# Substitutions in an antibody Fv against a Pseudofrankia HTH protein

The target is an HTH araC/xylS-type domain-containing protein from Pseudofrankia.

Target sequence: MRYLLSLRMQRARTLLRDQQTTVAATAAQVGYQSDVAFTAAFRRETGSTPGTYRRAAAPSRGGGGRSLAT

Starting Fv, with the heavy and light chains each numbered sequentially: VH: EVKLVESGGGLGQPGGSLRLSCATSGFTFSDYDMNWARQPPGKALEWLGFIEAKEDGGTTEYSASVKGRFTISRDNSQGILYLQMNTLRAEDSATYYCARGDAGGTDYWGQGTSVTVSS VL: DVLMTQTPLSLPVSLGDQASISCRFSQSLVLDPDITAVEWYLQKSGQSPKLLIYKVSNRASGVPDRFSGSGSGTDFTLKISRVEAEDLGVYYCFQASLLPRTFGGGTKLEIK

Structure prediction before any mutation:
């Protein structure tokens, strides 16, 4: 079971990072019945959320820029 | 322009409750992670928790210092972030900030709202 | 929880000096070979924090190139090549790789 969980999480990271698959779709594709169960397993395995992993590979929407405050 | 404005601070009693709001405008609120942080007077910033964007399932996570006492929620239709603070303690006295986040970090912060919990 | 140490707590400088601020973590922040969410913030007196650096080394838009971030694994550094008056304030490192997310204790950059 530990080996199978590791393979599911490895596939999940690939889907989230490389294909920008949503959390819900990733959970289903790697064999979880619910997003909650998937997120808990992902957090336990990686120390982070699936959303954090997915967004870290995505371009920033707002960029990191700031106007000078008046 | 992007704006975040915290409100709802003030004087609280130990064991009591307060609810903070963060009104937002100038961006599609539901697309962003939203964070709460606090800063006691003269001390370092402390991350309290976040609520993820709608597309990431709206997952909440908390620091150990507030888990079980504080709850983060969001109203995506009105663009408002909430912090429900229960079981207040004196060490919760701080300025509270909301901040918008994505892969480029937390790029916009509110000006903060002050909470004082009497001892 | 990931323990972090930011040093120094106070960094007195003369204008034009190079400044260097360090953050060290009790465990690696690398989620994947190219995914490490370490950020640096500046907070000036009476103001909200402002983002300087995200993902270890990326400058936020509008941040001068005298600011640079580097590091990997457990050790991360912010450098300011020539300190200017507007750079004074308290600097925080922040990690968003692991839960809970955490700020460093801060470094006050001040004139000696």
């Amino acid at each position: 079971m530990r080996y199978l969980l590791s393979l599911r999480m490895q596939r999940a990271r690939t889907l989230l990072r490389d294909q920008q698959t949503t959390v819900a779709a990733t959970a289903a594709q790697v064999g979880y019945q619910s997003d909650v169960a998937f997120t808990a397993a992902f957090r336990r395995e990686t120390g982070s959320t699936p959303g954090t992993y997915r967004r870290a590979a995505a371009p920033s929407r707002g960029g990191g820029g700031r106007s000078l405050a008046t | 322009e992007v704006k975040l404005v915290e409100s709802g601070g003030g004087l609280g009693q130990p064991g009591g409750s307060l609810r903070l709001s963060c009104a937002t405008s100038g961006f599609t609120f539901s697309d962003y992670d939203m964070n709460w942080a606090r800063q006691p007077p003269g001390k370092a910033l402390e991350w309290l928790g976040f609520i993820e964007a709608k597309e990431d399932g709206g997952t909440t996570e908390y620091s150990a210092s507030v888990k079980g006492r504080f709850t983060i929620s969001r109203d995506n239709s009105q663009g408002i972030l909430y912090l429900q603070m229960n079981t207040l303690r004196a060490e919760d006295s701080a300025t509270y900030y909301c901040a918008r986040g994505d892969a480029g970090g937390t790029d916009y912060w509110g000006q903060g709202t002050s909470v004082t919990v009497s001892s | 929880d990931v323990l972090m140490t930011q040093t120094p707590l106070s960094l007195p400088v003369s204008l034009g000096d190079q400044a260097s601020i360090s953050c060290r973590f009790s465990q690696s922040l690398v989620l994947d070979p190219d995914i490490t969410a370490v950020e640096w913030y500046l907070q000036k007196s009476g103001q909200s924090p402002k983002l300087l650096i995200y993902k270890v080394s990326n400058r936020a838009s509008g941040v001068p190139d005298r600011f640079s971030g580097s590091g990997s694994g457990t050790d991360f550094t912010l450098k300011i090549s020539r300190v200017e008056a507007e750079d004074l304030g308290v600097y925080y490192c922040f990690q968003a790789s692991l839960l809970p997310r955490t700020f460093g204790g801060g470094t006050k950059l001040e004139i000696k």

Nothing here was measured: every structure and outcome comes from a computational prediction.

## The heavy-chain loops and their light-chain neighbors

Round 1 makes heavy Y32->I + heavy D56->E in the starting design, our first parent. Y32, in CDR-H1, grazes target R55 and R61, while D56, in CDR-H2, rests on target G51 and forms salt bridges with target R54 and R55. The pair is predicted to be harmless, with no advantage, so the parent stays. The pose shifts and I32 meets target R66, but E56 keeps the same partners, suggesting that either acid can reach these arginines.

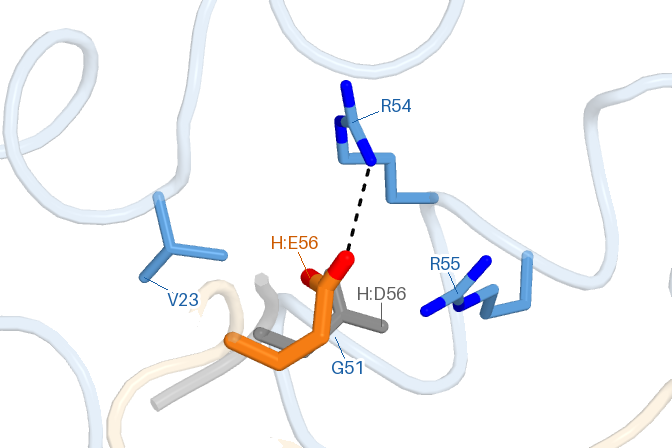
Heavy D56->E beside target G51, R54 and R55, with the old side chain gray, the new one orange and target residues blue. Here and below, any dashes link polar atoms that lie close in one sampled model; only those that persist from model to model count as bonds in the text.

Round 2 tries heavy E55->R + heavy A103->G. E55 pairs with target R54 and R55; A103, in CDR-H3, only brushes target R55 and A58. Despite the charge reversal, the calculation is indifferent, and the parent is kept. The new arginine sits near the like charge of target R54 but hydrogen-bonds to the backbone of target Q19, which may compensate.

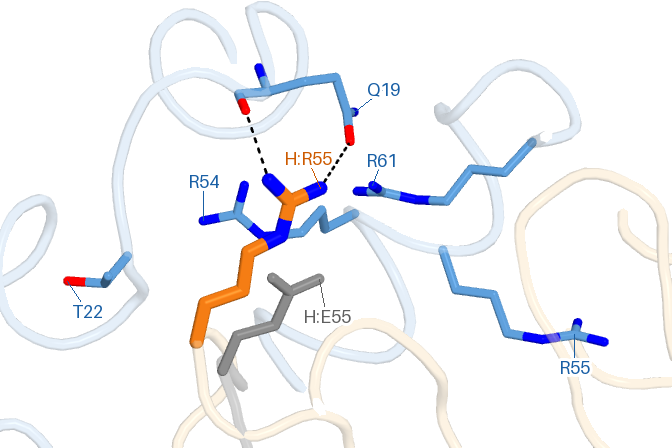
Heavy E55->R near target Q19, R54 and R55.

Round 3 combines heavy D31->V + light K55->P. D31 makes backbone hydrogen bonds with target R55 and R61, and K55, in CDR-L2, lies against target A56 and bonds to its backbone. This is predicted to be harmful and is dropped. The variant cannot be placed reliably. Proline lacks lysine's reach and donor group, and valine removes an acid near arginines, so either could be responsible.

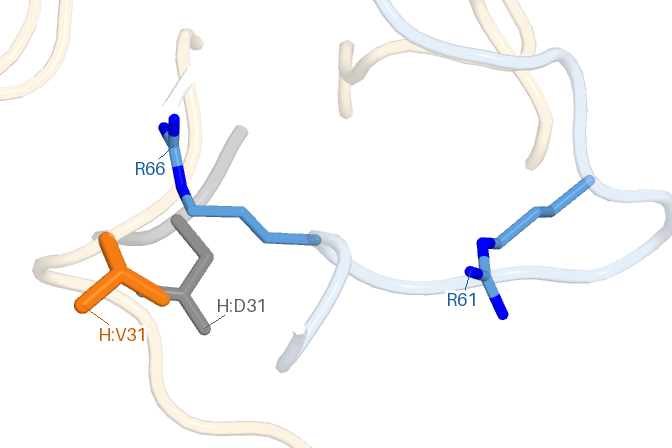
Heavy D31->V with target R61 and R66.

In round 4, heavy Y32->Q + light R101->N replaces the lightly engaged tyrosine and a CDR-L3 arginine that hydrogen-bonds to target T52. The calculation strongly disfavors the pair, which is discarded with its pose unresolved. Since position 32 accepted isoleucine, I suspect that the short, polar asparagine serves T52 poorly, though glutamine is not tested alone.

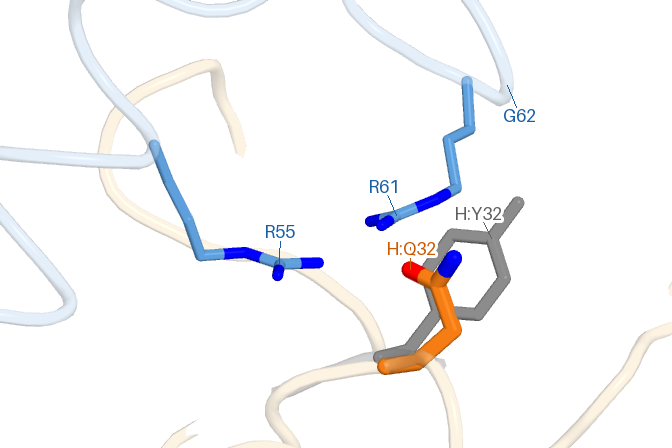
Heavy Y32->Q, overlaid on the parent's pose, with target R55, R61 and G62.

## Around the rim

Round 5 is heavy D107->N + light L31->P. D107, in CDR-H3, skims target G62 and G63, and L31, in CDR-L1, packs against target S48 and Y53. The substitutions are predicted to be harmless but bring no gain, and the parent stands. In a shifted pose, N107 has no consistent partner and P31 settles on target T46, perhaps trading one small packing surface for another.

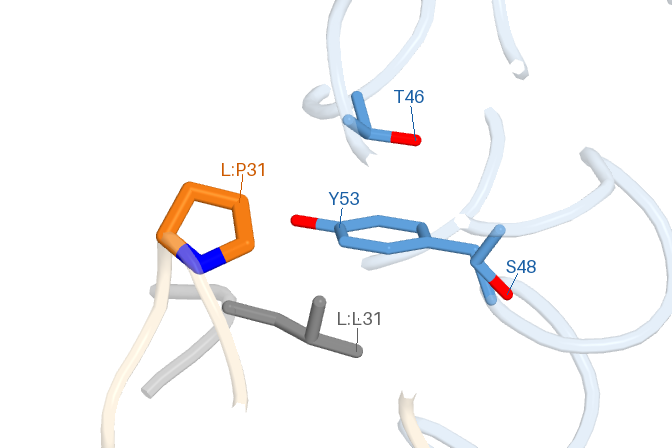
Light L31->P among target T46, S48 and Y53.

Round 6 introduces heavy E55->L + light S97->P, changing the glutamate that pairs with target R54 and R55 and a CDR-L3 serine whose backbone bonds to target S48. The calculation rates the variant level with the parent, which remains. P97 preserves that bond, L55 makes a main-chain hydrogen bond with target V23, and light D32 gains a salt bridge to target R13. The charge of heavy E55 looks dispensable.

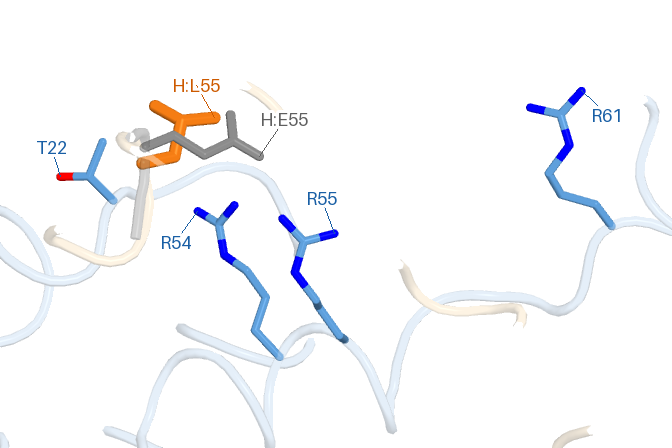
Heavy E55->L with target T22, R54 and R55.

For round 7, heavy Y32->L + light Y54->F alters the tyrosine skimming target R55 and R61 and a framework tyrosine with no persistent target contact. Both together are predicted to be harmless, leaving the parent in place. Neither new side chain engages the target steadily, which probably explains why so little changes.

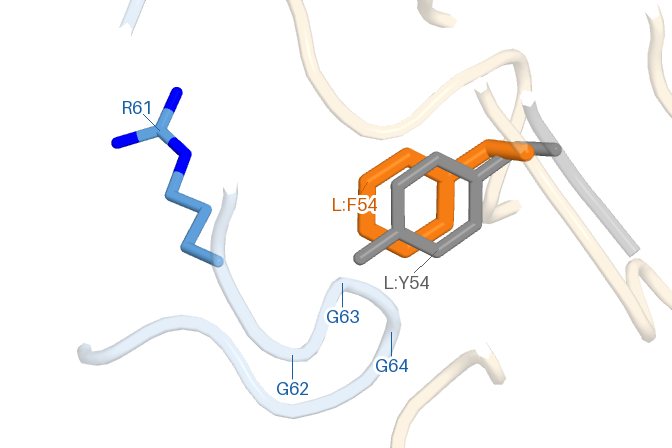
Light Y54->F alongside target R61 through G64.

## CDR-L3 and the target's G47–T52 stretch

Round 8 tests heavy D102->N + light L99->P. D102, in CDR-H3, hydrogen-bonds to the backbone of target R61. L99 packs against target R43 and S48 and shares a main-chain hydrogen bond with target G47. The result is predicted to be very harmful, and the variant, which has no dependable pose, is set aside. Proline has no amide hydrogen and could disrupt the G47 pairing, while asparagine removes a charge facing a basic surface.

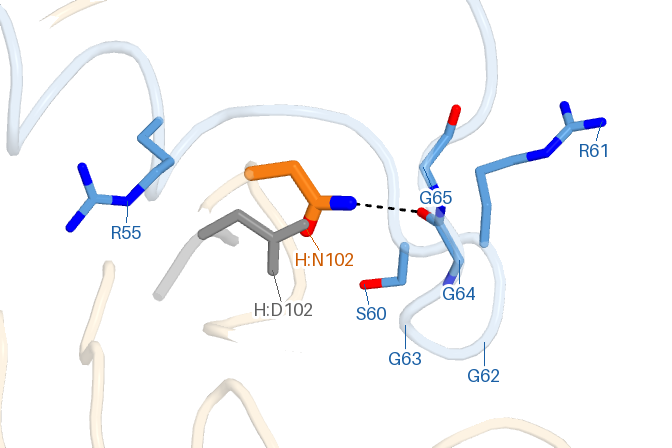
Heavy D102->N near target R55 and S60 through G65.

Round 9 pairs heavy G104->I + light L99->F. G104, in CDR-H3, just reaches target S60, and L99 again starts against target R43, G47 and S48. The calculation disfavors this combination, so it goes no further. With no trustworthy pose, I can only guess that the ring crowds the site around G47, or that a beta-branched residue strains CDR-H3.

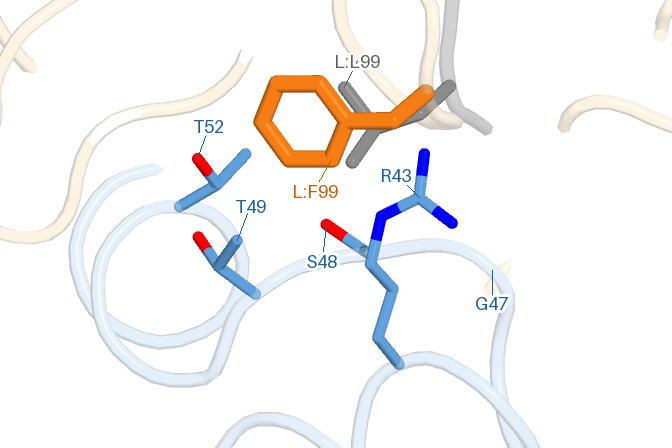
Light L99->F with target R43, G47, S48 and T49.

Round 10 makes heavy D56->I + light L99->R, replacing the acid that bridges target R54 and R55 and the leucine on target R43 and S48. This is predicted to be severely harmful and is not kept. The pose is again uncertain, but electrostatics offers a plausible reason: one substitution removes salt bridges, and the other puts a positive charge by target R43.

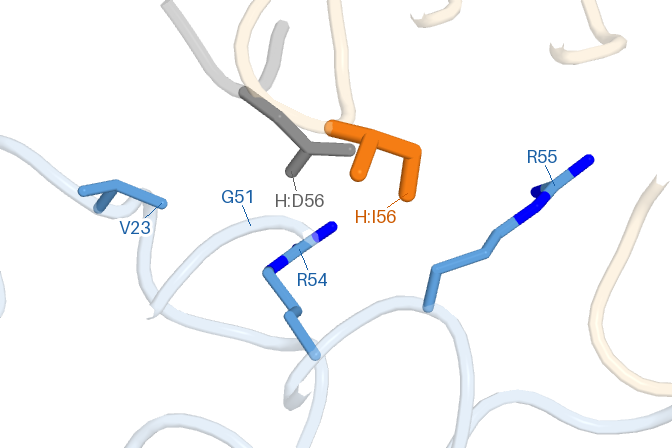
Heavy D56->I beside target G51, R54 and R55.

Round 11 brings heavy E55->R + light L99->V, at the glutamate facing target R54 and R55 and the leucine over target R43, G47 and S48. The calculation strongly favors the pair, and it becomes the parent. V99 retains leucine's contacts and adds target T49. Heavy R55 pairs main chain to main chain with target V23, and light D32 bridges to target R13.

Similar V23 and R13 contacts brought nothing in round 6, and the arginine gave no gain in round 2. That points toward the compact valine letting CDR-L3 seat more closely, although the two substitutions may need each other.

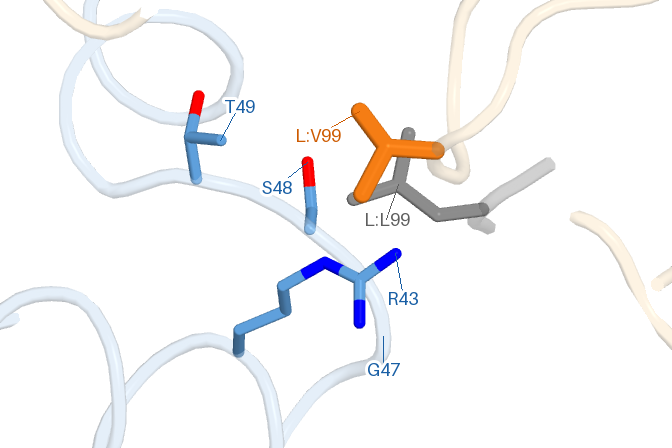
Light L99->V against target R43, G47, S48 and T49.

Round 12 adds heavy G58->S + light R101->W. G58, in CDR-H2, makes no lasting contact, and in this parent R101 only grazes target T52. The change is predicted to be helpful and is carried forward. S58 stays clear of the target, W101 packs against T52, and light N58 picks up a hydrogen bond to target S60. A ring can cover threonine's methyl group while removing positive charge near a basic target, though serine might also help by shaping its loop.

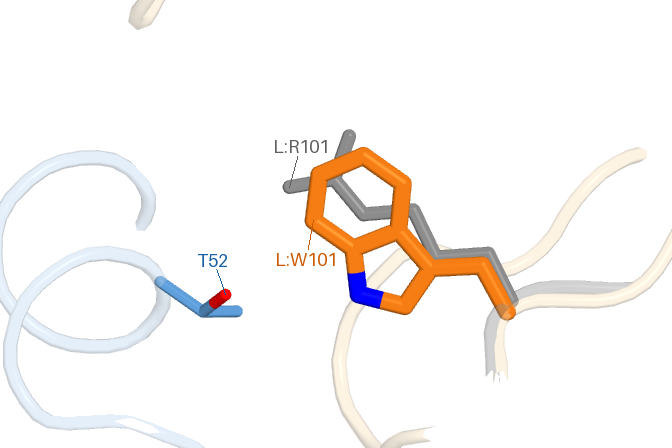
Light R101->W next to target T52.

## CDR-H3 and the flanking contacts

Round 13 is heavy G104->Y + light W101->F. G104 now has no regular partner, while W101 lies on target T52. This variant is favored by the calculation and takes over as parent. F101 keeps the T52 contact, Y104 packs along target S60 and R61, and heavy R55 gains a bond to the backbone of target T21. Tyrosine's flat ring plausibly suits this loop better than the isoleucine of round 9, but its effect cannot be separated from phenylalanine's.

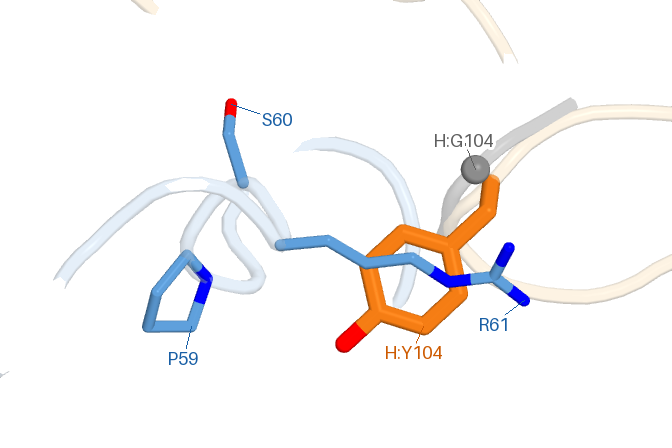
Heavy G104->Y with target P59, S60 and R61.

Round 14 tries heavy T59->H + light L98->N. T59, in CDR-H2, lightly touches target T39 and T49, and L98, in CDR-L3, covers target G47. The pair is predicted to be harmful, so the parent is retained. H59 packs against both threonines and N98 bonds to the G47 backbone, but heavy E52 loses its packing on target G51 and a hydrogen bond to target T52. The new contacts apparently do not repay that disturbance or the loss of leucine's nonpolar cover.

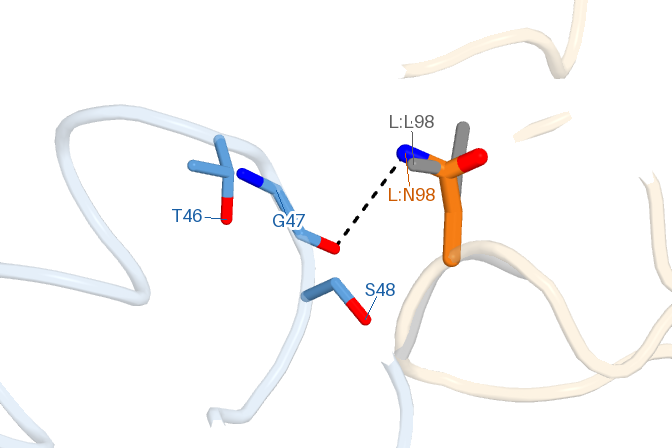
Light L98->N beside target T46, G47 and S48.

In round 15, heavy T59->V + light K55->W changes the same threonine, near target T39 and T49, and the lysine that rests on target A56 and now bonds to the backbone of target R55 and A58. The calculation heavily disfavors this, and it is rejected. V59 touches the target much as threonine does, whereas W55 gives up lysine's bonds and lies on target P59. Heavy Y104 loses target R61, light Y54 loses its packing on target S60, and heavy R55 loses its bond to target V23. The bulky ring displacing the target's loop seems the likelier cause.

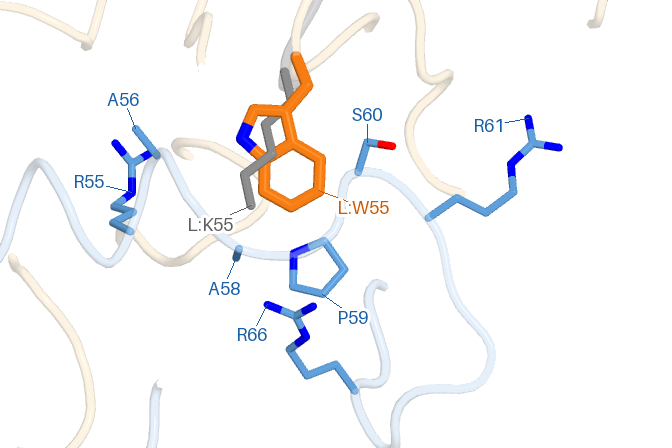
Light K55->W with target R55, A56, A58 and P59.

Round 16 combines heavy D102->Y + light I35->W. D102 here only brushes target R55, while I35, in CDR-L1, packs against target Y53, A56 and A57. The substitutions are predicted to be very harmful and are left out. Y102 remains marginal, and W35 reaches target S48 but loses A57. Heavy Y104 slides from target R61 toward A58 and P59, and light Y54 lets go of target S60 and R61. Tryptophan may be too large against this helix, although losing the acid could also matter, as in round 8.

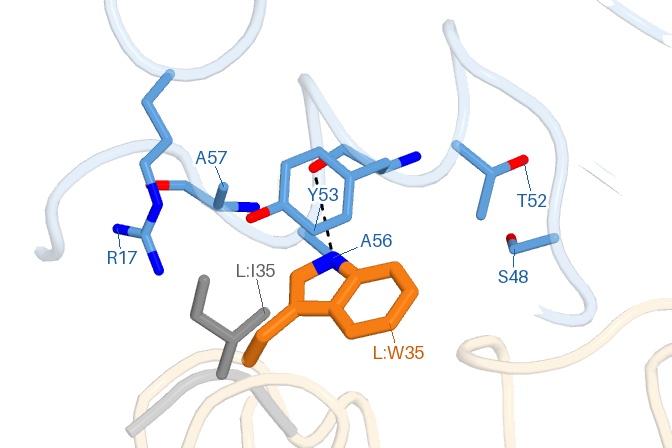
Light I35->W among target S48, Y53, A56 and A57.

## The whole interface

The best design is that of round 13, carrying heavy E55->R + heavy G58->S + heavy G104->Y + light L99->V + light R101->F. The calculation strongly favors it over the start and models its interface confidently.

Its sequence: VH: EVKLVESGGGLGQPGGSLRLSCATSGFTFSDYDMNWARQPPGKALEWLGFIEAKRDGSTTEYSASVKGRFTISRDNSQGILYLQMNTLRAEDSATYYCARGDAYGTDYWGQGTSVTVSS VL: DVLMTQTPLSLPVSLGDQASISCRFSQSLVLDPDITAVEWYLQKSGQSPKLLIYKVSNRASGVPDRFSGSGSGTDFTLKISRVEAEDLGVYYCFQASLVPFTFGGGTKLEIK

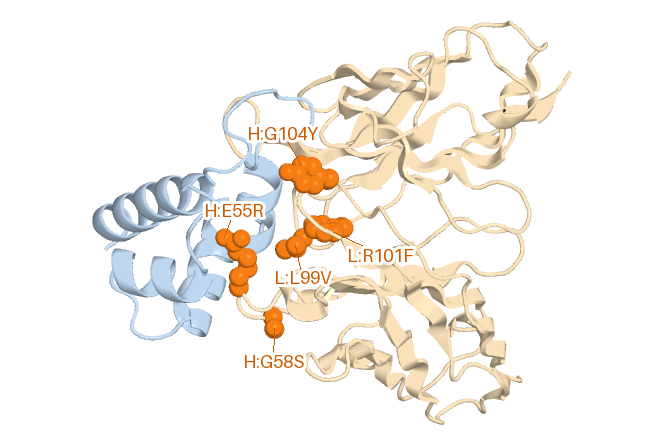
The final complex, with the target pale blue, the binder pale orange and side chains that differ from the start as orange spheres.

The predictions favor acids facing the target's arginines: heavy D33, E52 and D56 around target R55, with D56 also reaching R54, heavy E61 at target R43, and light D32 at target R13. Heavy position 55 is an exception, accepting arginine or leucine, which can bond to the target's backbone instead.

Along target G47–T52, the preferred design has leucine at light 98, a compact valine at light 99 and an aromatic ring at light 101. Farther along, it uses light I35 on the helix at target Y53–A57, light K55 to bond to the target's backbone, and heavy Y104 against target S60 and R61.

Because substitutions came in pairs, the cautions are provisional. The predictions argue against proline, phenylalanine or arginine at light 99, asparagine at light 98 or 101, tryptophan at light 35, and replacing light K55 or heavy T59. They also discourage removing the acids at heavy 31, 56 and 102.